The target is the sulfur carrier subunit of molybdopterin synthase from a Candidatus Geothermarchaeota archaeon, and the binder is a nanobody.

Target sequence: MRVIIRVYMTLIGKLGWSTKEYTFDRDEIKFLKLVESDPSLYNAIKKYEGDRWRPIILVNGRHIEFLGGFEAVLKDGDSISIFPPLAGG

Starting nanobody: QVQLQESGGGLVQPGGSLRLSCAASGSTSSILLYGWYRQPPGKQREWVATIVGEVYPFYADSVKGRFAISRDNAKNTVYLQMNDLKPEDTAVYYCNAPTSSSASWGQGTQVTVSS

In silico complex, binder last:
């Protein structure tokens, strides 16, 4: 399976890329498992310590919390967009 | 608590245009992003568009190139400009504004595209 992740804003500088393809020999993967497979991505996302400081994560344009958050099940061809934590309003 | 009110729905002919509005009130500083969803007759609610900040829009394939989402932070309002409307776009349209602690939905506005 293939999943494409696009990162935005300050995350591009932190990670050194804006778009990265992830490939796994399986039919599906949980988002948490994908993130754990890439230590730099894991560090950029799992450093979040509280609700207001969470990165914004979209799966095919939908906010990941509608899909189970880190437990969201990803499938072949899914597109993920990640923004750094945004201040409210 | 965030409260959302959709407006701008109506009856339109195929090929026509409508602009939906979603006014947010309450704890609007806690809103992370805005989304538009729709529920066609007899079907489940489906995603239409998302905007992050003011300059990062995302669209469902079925509306890409026809619909445009935008946001006016000064008015706490998000818009959905719908062009080249088709009978398949007939639905109740809902806006959504997730916060750090919850998700808020409006009551919906009906869009009907008669063939």
């Amino acid at each position: 399976m293939r999943v494409i992740i696009r990162v935005y804003m300050t995350l591009i500088g932190k990670l050194g890329w804006s778009t990265k393809e992830y490939t796994f020999d399986r039919d599906e993967i949980k988002f948490l498992k994908l993130v754990e497979s890439d230590p730099s991505l894991y560090n950029a996302i799992k450093k979040y310590e509280g609700d207001r400081w969470r990165p914004i994560i979209l799966v095919n344009g939908r906010h990941i919390e509608f899909l189970g958050g880190f437990e969201a099940v990803l499938k072949d061809g899914d597109s993920i967009s990640i923004f750094p934590p945004l201040a409210g309003g | 608590q965030v409260q959302l009110q959709e407006s701008g729905g109506g009856l339109v002919q195929p090929g026509g245009s409508l602009r939906l509005s979603c006014a947010a009130s309450g704890s609007t500083s806690s809103i992370l992003l805005y989304g538009w969803y729709r529920q066609p007759p007899g079907k489940q609610r489906e995603w239409v568009a998302t905007i992050v900040g003011e300059v990062y829009p995302f669209y469902a394939d079925s509306v890409k190139g026809r619909f445009a989402i935008s946001r006016d932070n000064a008015k706490n309002t998000v818009y959905l400009q719908m062009n080249d409307l088709k009978p398949e776009d007939t639905a109740v349209y809902y806006c959504n504004a997730p916060t750090s602690s919850s998700a808020s939905w409006g009551q919906g506005t009906q869009v009907t595209v008669s063939s």

The site on the target includes a largely hydrophobic patch (Tyr8, Met9, Ile56, Leu58, Phe83), a loop carrying Arg52, Trp53 and Arg54, a stretch from Asn60 to Phe66, and a tail ending in Gly88 and Gly89. Numbering is sequential along each chain, not by an antibody scheme. Nothing here is measured: all structures and outcomes are computed predictions.

Every replacement is made in the nanobody, and each trial builds on the current lead, at first the starting design.

Trial 1. Is binding preserved with Tyr56 to Ile, Phe58 to Leu and Ser100 to Gln?

Result: No, predicted binding falls sharply, and no reliable complex emerges. In the lead, both CDR2 rings rest on the target's Tyr8 and Phe83, while Ser100 in CDR3 hydrogen-bonds through its backbone to target Arg54. Smaller aliphatic side chains may cover the hydrophobic patch poorly.

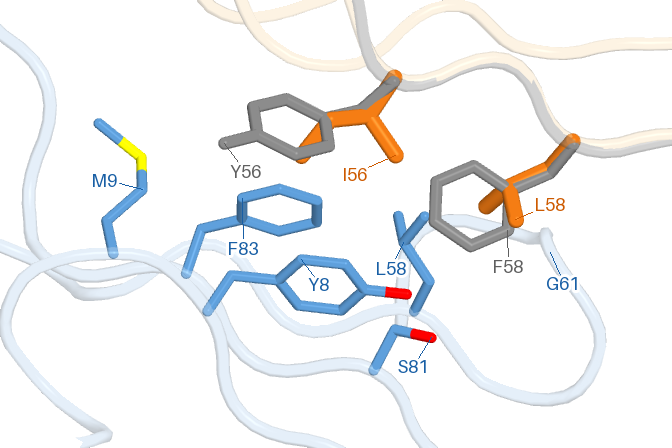
Phe58 to Leu and Tyr56 to Ile, overlaid on the lead's pose near target Tyr8 and Phe83, with old side chains gray, new ones orange and target residues blue. Throughout, dashed lines are the polar contacts of just the one model drawn; the text counts only contacts that most of the models share.

Trial 2. Would a variant with Leu33 to Arg, Tyr56 to Phe and Phe58 to Arg be preferred over the current lead?

Result: No, the lead is predicted to bind far better. Leu33 in CDR1 normally touches target His63, but this variant has no dependable placement. Burying Arg58 against target Leu58 and Phe83 could be costly, though the three replacements cannot be separated.

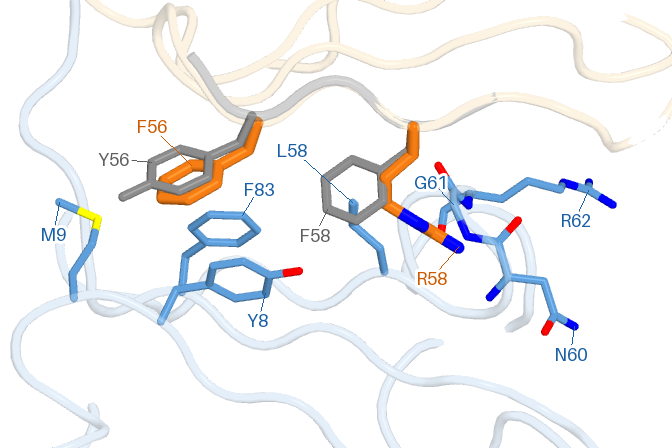
Phe58 to Arg and Tyr56 to Phe, overlaid on the lead's pose near target Leu58 and Phe83.

Trial 3. Would the nanobody bind better or worse after Pro98 to Arg?

Result: Much worse, in the prediction. This CDR3 proline only grazes target His63, so its contacts do not explain why the pose becomes uncertain. Its rigidity may help shape the loop in this design.

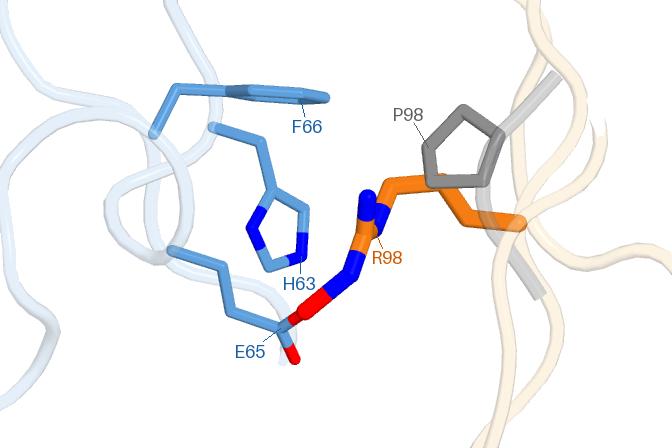
Pro98 to Arg beside target His63, Glu65 and Phe66.

Trial 4. Does Val52 to Trp weaken binding?

Result: Yes, the predicted loss is large. Val52 in CDR2 sits against target Ile56 and Phe83. With tryptophan there is no convincing pose, perhaps for lack of room.

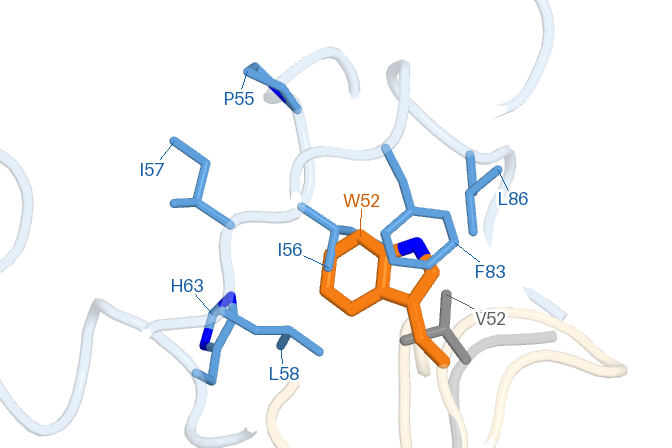
Val52 to Trp, overlaid on the lead's pose near target Ile56 and Phe83.

Trial 5. Is binding impaired by Ser30 to Trp and Ser100 to Gln?

Result: No, it is predicted to stay about the same. Ser30 in CDR1 only brushes target Gly88, whereas Trp30 lies against target Arg52 and Trp53. Gln100 keeps the backbone hydrogen bond to target Arg54 and adds another. The extra contacts bring no clear gain, so the lead stays.

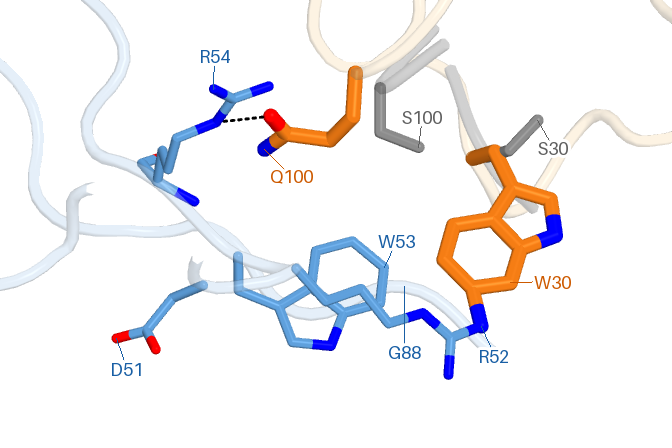
Ser100 to Gln and Ser30 to Trp beside target Arg52, Trp53 and Arg54.

Trial 6. Does binding survive Ser29 to Gln and Val52 to Thr?

Result: No, it is expected to be greatly reduced, with no settled pose. Ser29 in CDR1 bonds backbone to backbone with target Gly89, which glutamine could also do. Threonine is a likelier cause, as it puts a hydroxyl into a nonpolar contact.

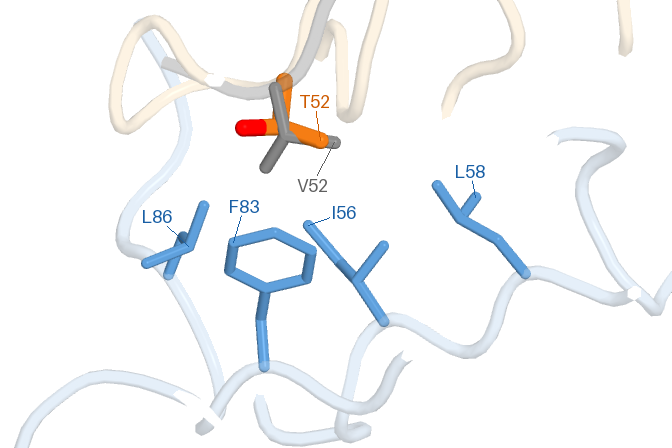
Val52 to Thr, overlaid on the lead's pose near target Ile56 and Phe83.

Trial 7. Would Phe58 to Arg with Ser100 to Leu engage the target better than the current lead?

Result: No, the model strongly favors the lead and cannot place the variant reliably. Leucine could retain the backbone bond at 100, so suspicion again falls on exchanging a well-packed ring for a charge.

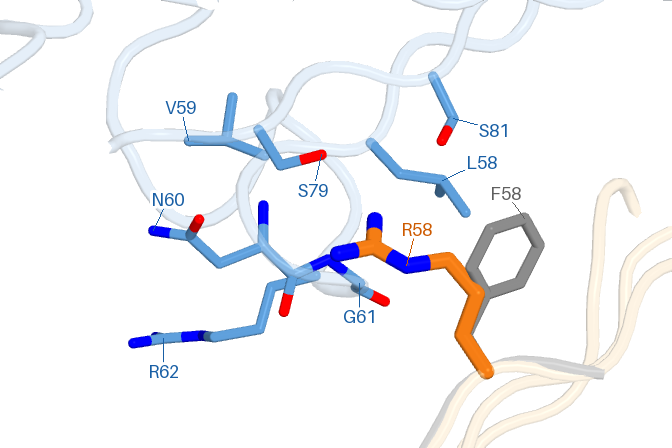
Phe58 to Arg, overlaid on the lead's pose near target Leu58, Gly61 and Ser81.

Trial 8. Is binding better or worse after Ser29 to His, Leu32 to Val and Val52 to Trp?

Result: Far worse, as computed, and the pose is unresolved. Shortening Leu32 in CDR1 may loosen its contact with target Ile56, but Trp52 already causes a comparable loss alone.

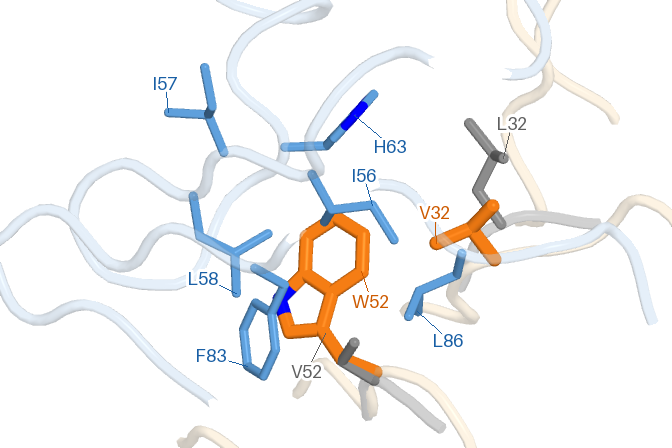
Val52 to Trp and Leu32 to Val, overlaid on the lead's pose near target Ile56 and Phe83.

Trial 9. Do Ser29 to Phe, Pro98 to Arg and Ser100 to Thr weaken binding?

Result: No, they are predicted to strengthen it, and all three enter the lead. Arg98 packs against target His63 and forms a salt bridge with target Glu65, despite the nearby positive charge of target Arg54. Thr100 trades the backbone bond for contact with target Arg52, and Phe29 merely skims the tail, losing the bond to Gly89.

Framework Tyr37 now meets target Phe66, while Leu33 leaves target His63 and Val52 leaves target Ile56. Since Arg98 alone fares badly, its value seems to depend on the accompanying replacements.

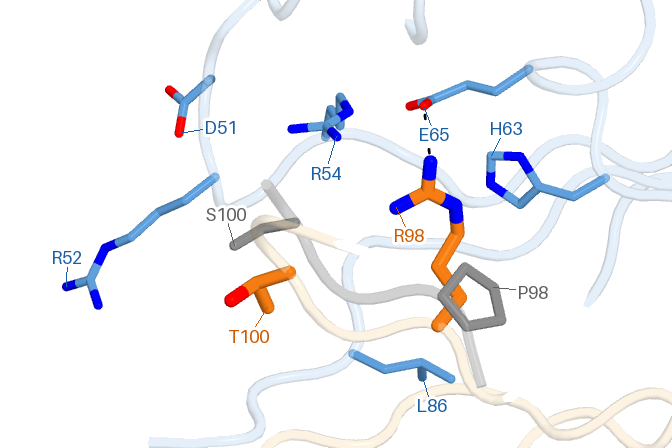
Ser100 to Thr and Pro98 to Arg beside target Arg52, Arg54, His63 and Glu65.

Trial 10. Is binding impaired by Ser30 to Gly, Leu32 to Ile and Phe58 to Ala?

Result: Yes, severely, according to the prediction, which finds no trustworthy pose. Ser30 has no steady contact to lose, and Leu32 touches target Ile56. Alanine at 58 probably leaves a gap over target Leu58 and Phe83.

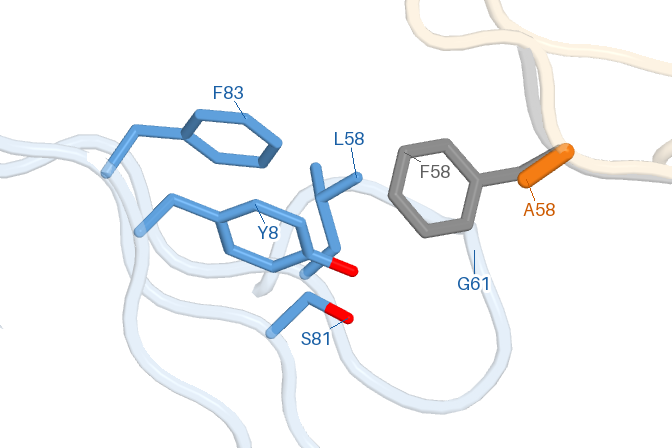
Phe58 to Ala, overlaid on the lead's pose near target Leu58 and Phe83.

Trial 11. Is binding preserved with Phe58 to Tyr and Thr100 to Pro?

Result: No, it is predicted to drop steeply, leaving the pose in doubt. Tyrosine adds a hydroxyl to a closely packed ring, and proline may bend CDR3 where Thr100 meets target Arg52. Either could be responsible.

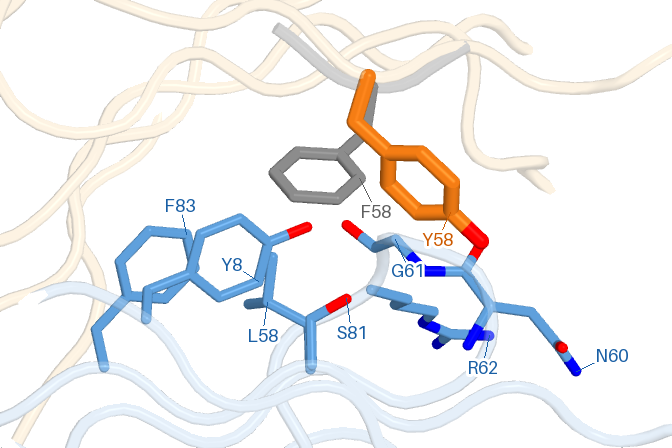
Phe58 to Tyr, overlaid on the lead's pose near target Tyr8, Leu58 and Phe83.

Trial 12. Would the Val52 to Ile variant be preferred over the current lead?

Result: No, the lead is expected to bind much better. One extra carbon beside target Phe83 is enough to unsettle the modelled complex, suggesting a tight size limit.

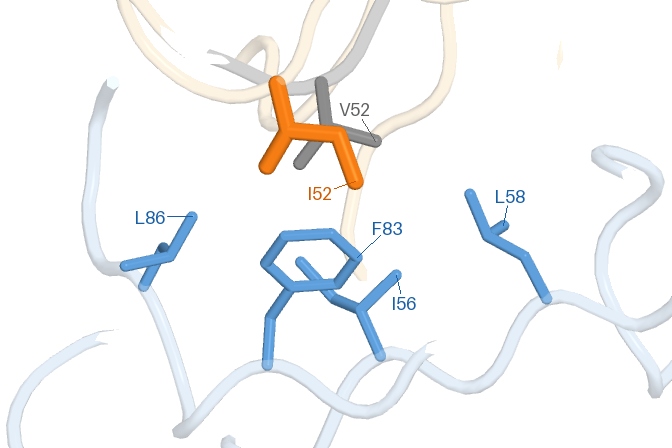
Val52 to Ile beside target Ile56, Leu58 and Phe83.

Trial 13. Would binding be better or worse after Phe29 to Tyr and Tyr56 to Gly?

Result: Much worse in the model, with no clear pose. Phe29 has only a glancing contact with the tail, so the likelier cause is removing the ring that covers target Tyr8, Met9 and Phe83.

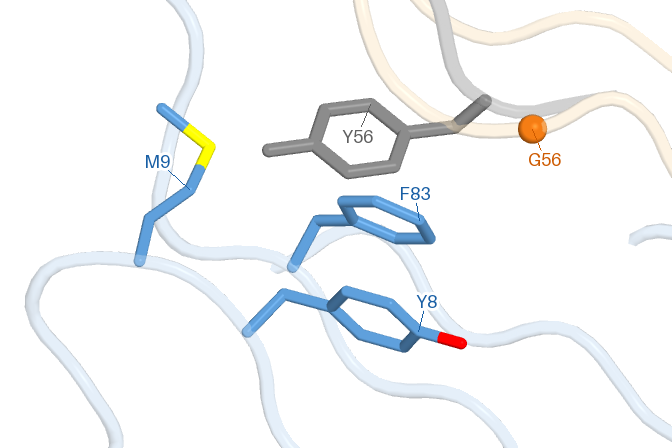
Tyr56 to Gly, overlaid on the lead's pose near target Tyr8, Met9 and Phe83.

Trial 14. Do Ser30 to Tyr and Val55 to Ile weaken binding?

Result: No, predicted binding is far stronger, and both are carried forward. Tyr30 reaches target Arg52 and Trp53, which suit an aromatic partner, where serine made no steady contact. Phe29 now rests on target Trp53 and Ala87 and bonds through its backbone to target Gly88.

Position 55 in CDR2 makes no lasting contact either way, though an indirect contribution is possible. Trp30 reached the same target pair in trial 5 without benefit, so that contact alone may not explain the gain.

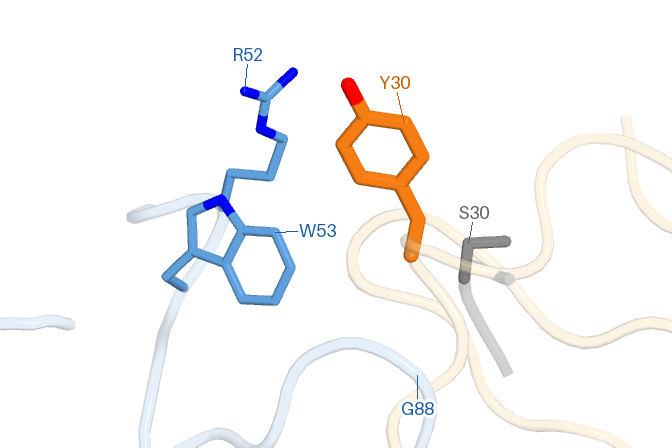
Ser30 to Tyr beside target Arg52, Trp53 and Gly88.

Trial 15. Is binding impaired by Tyr30 to Ser, Arg98 to Asp and Thr100 to Asp?

Result: Yes, the computed loss is large and the pose unreliable. Tyr30 and Thr100 both lie against target Arg52 and Trp53 in the lead. That packing probably suffers, and Asp98 may be repelled by target Glu65.

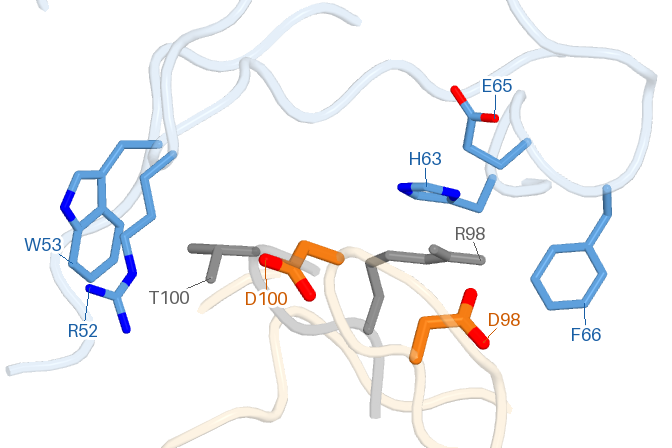
Thr100 to Asp and Arg98 to Asp beside target Arg52, Trp53 and Glu65.

Trial 16. Is binding preserved in the Leu32 to Gln variant?

Result: Preserved and improved, in the prediction, making this the current lead. Leucine touches target Trp53, Ile56 and Pro85, while glutamine keeps only Ile56. Thr100 gains a hydrogen bond to target Arg52. A small rearrangement may help, but the contacts do not fully explain the improvement.

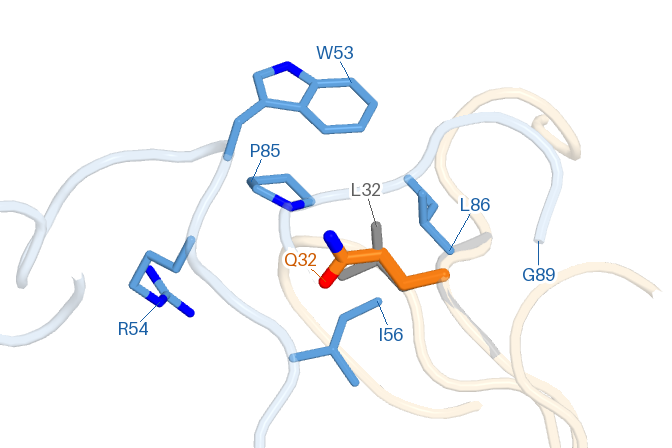
Leu32 to Gln beside target Trp53, Ile56 and Pro85.

Trial 17. Would Ile31 to Leu with Tyr56 to Asp be preferred over the current lead?

Result: No, the lead is predicted to bind far better, and the variant has no credible pose. Ile31 in CDR1 holds target Gly88 and Gly89 through backbone bonds that leucine could keep. Aspartate seems the greater problem, putting a charge on the hydrophobic patch.

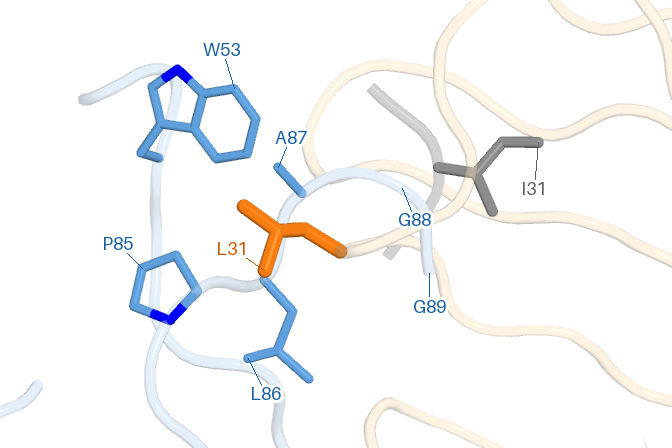
Ile31 to Leu, overlaid on the lead's pose near target Gly88 and Gly89.

Trial 18. Is binding better or worse after Phe58 to Tyr, Arg98 to Asp and Thr100 to Asp?

Result: Far worse, as modelled. Tyr58 retains the ring's packing and adds a hydrogen bond to target Tyr8. However, Asp98 gives up target His63 and Glu65 and only grazes Phe66, Asp100 loses all steady contact, and Phe29 and Ile31 lose their bonds to target Gly88. The aspartates look the likelier cause.

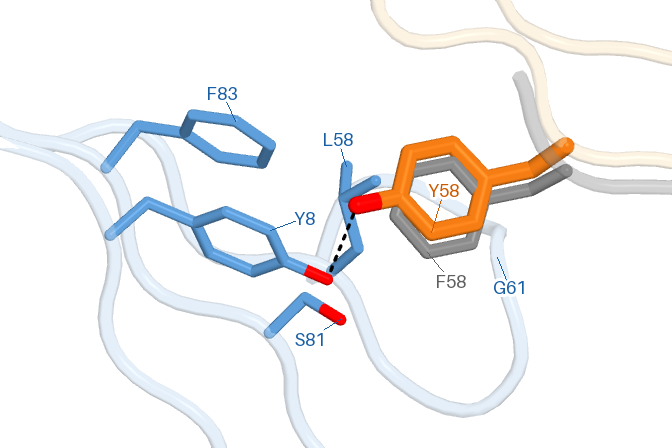
Phe58 to Tyr beside target Tyr8, Leu58 and Phe83.

The best design is the lead from trial 16, which has a confidently modelled interface and is predicted to bind far better than the start. It carries Ser29 to Phe, Ser30 to Tyr, Leu32 to Gln, Val55 to Ile, Pro98 to Arg and Ser100 to Thr.

Final nanobody: QVQLQESGGGLVQPGGSLRLSCAASGSTFYIQLYGWYRQPPGKQREWVATIVGEIYPFYADSVKGRFAISRDNAKNTVYLQMNDLKPEDTAVYYCNARTTSSASWGQGTQVTVSS

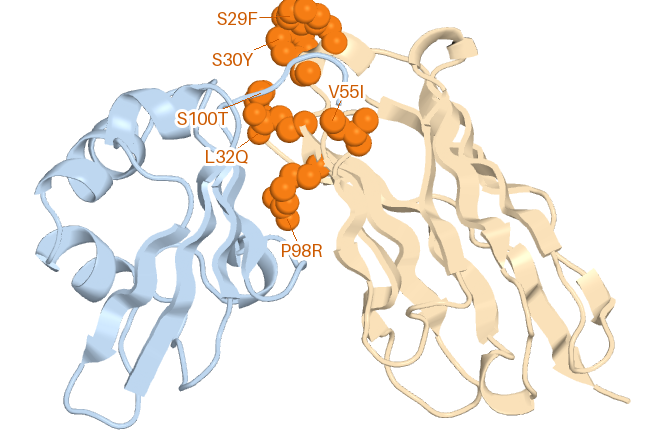
The final complex, with the target pale blue, the nanobody pale orange and side chains that differ from the start as orange spheres.

On the target's hydrophobic patch, the predictions favor the nanobody's Tyr56 and Phe58 rings, with a small nonpolar Val52 beside them. In CDR1 they favor aromatic residues at 29 and 30 against target Trp53, glutamine over leucine at 32, and backbone hydrogen bonds to the glycine tail. In CDR3 they favor Arg98 facing target His63 and Glu65, accompanied by Phe29 and by Thr100 on the target's Arg52 loop. Framework Tyr37 and Trp105 cover target Phe66.

They argue against anything larger than valine at 52. Less certainly, because these replacements come in groups, they also disfavor a polar residue at 52, small or charged residues at 56 and 58, and aspartates at 98 and 100.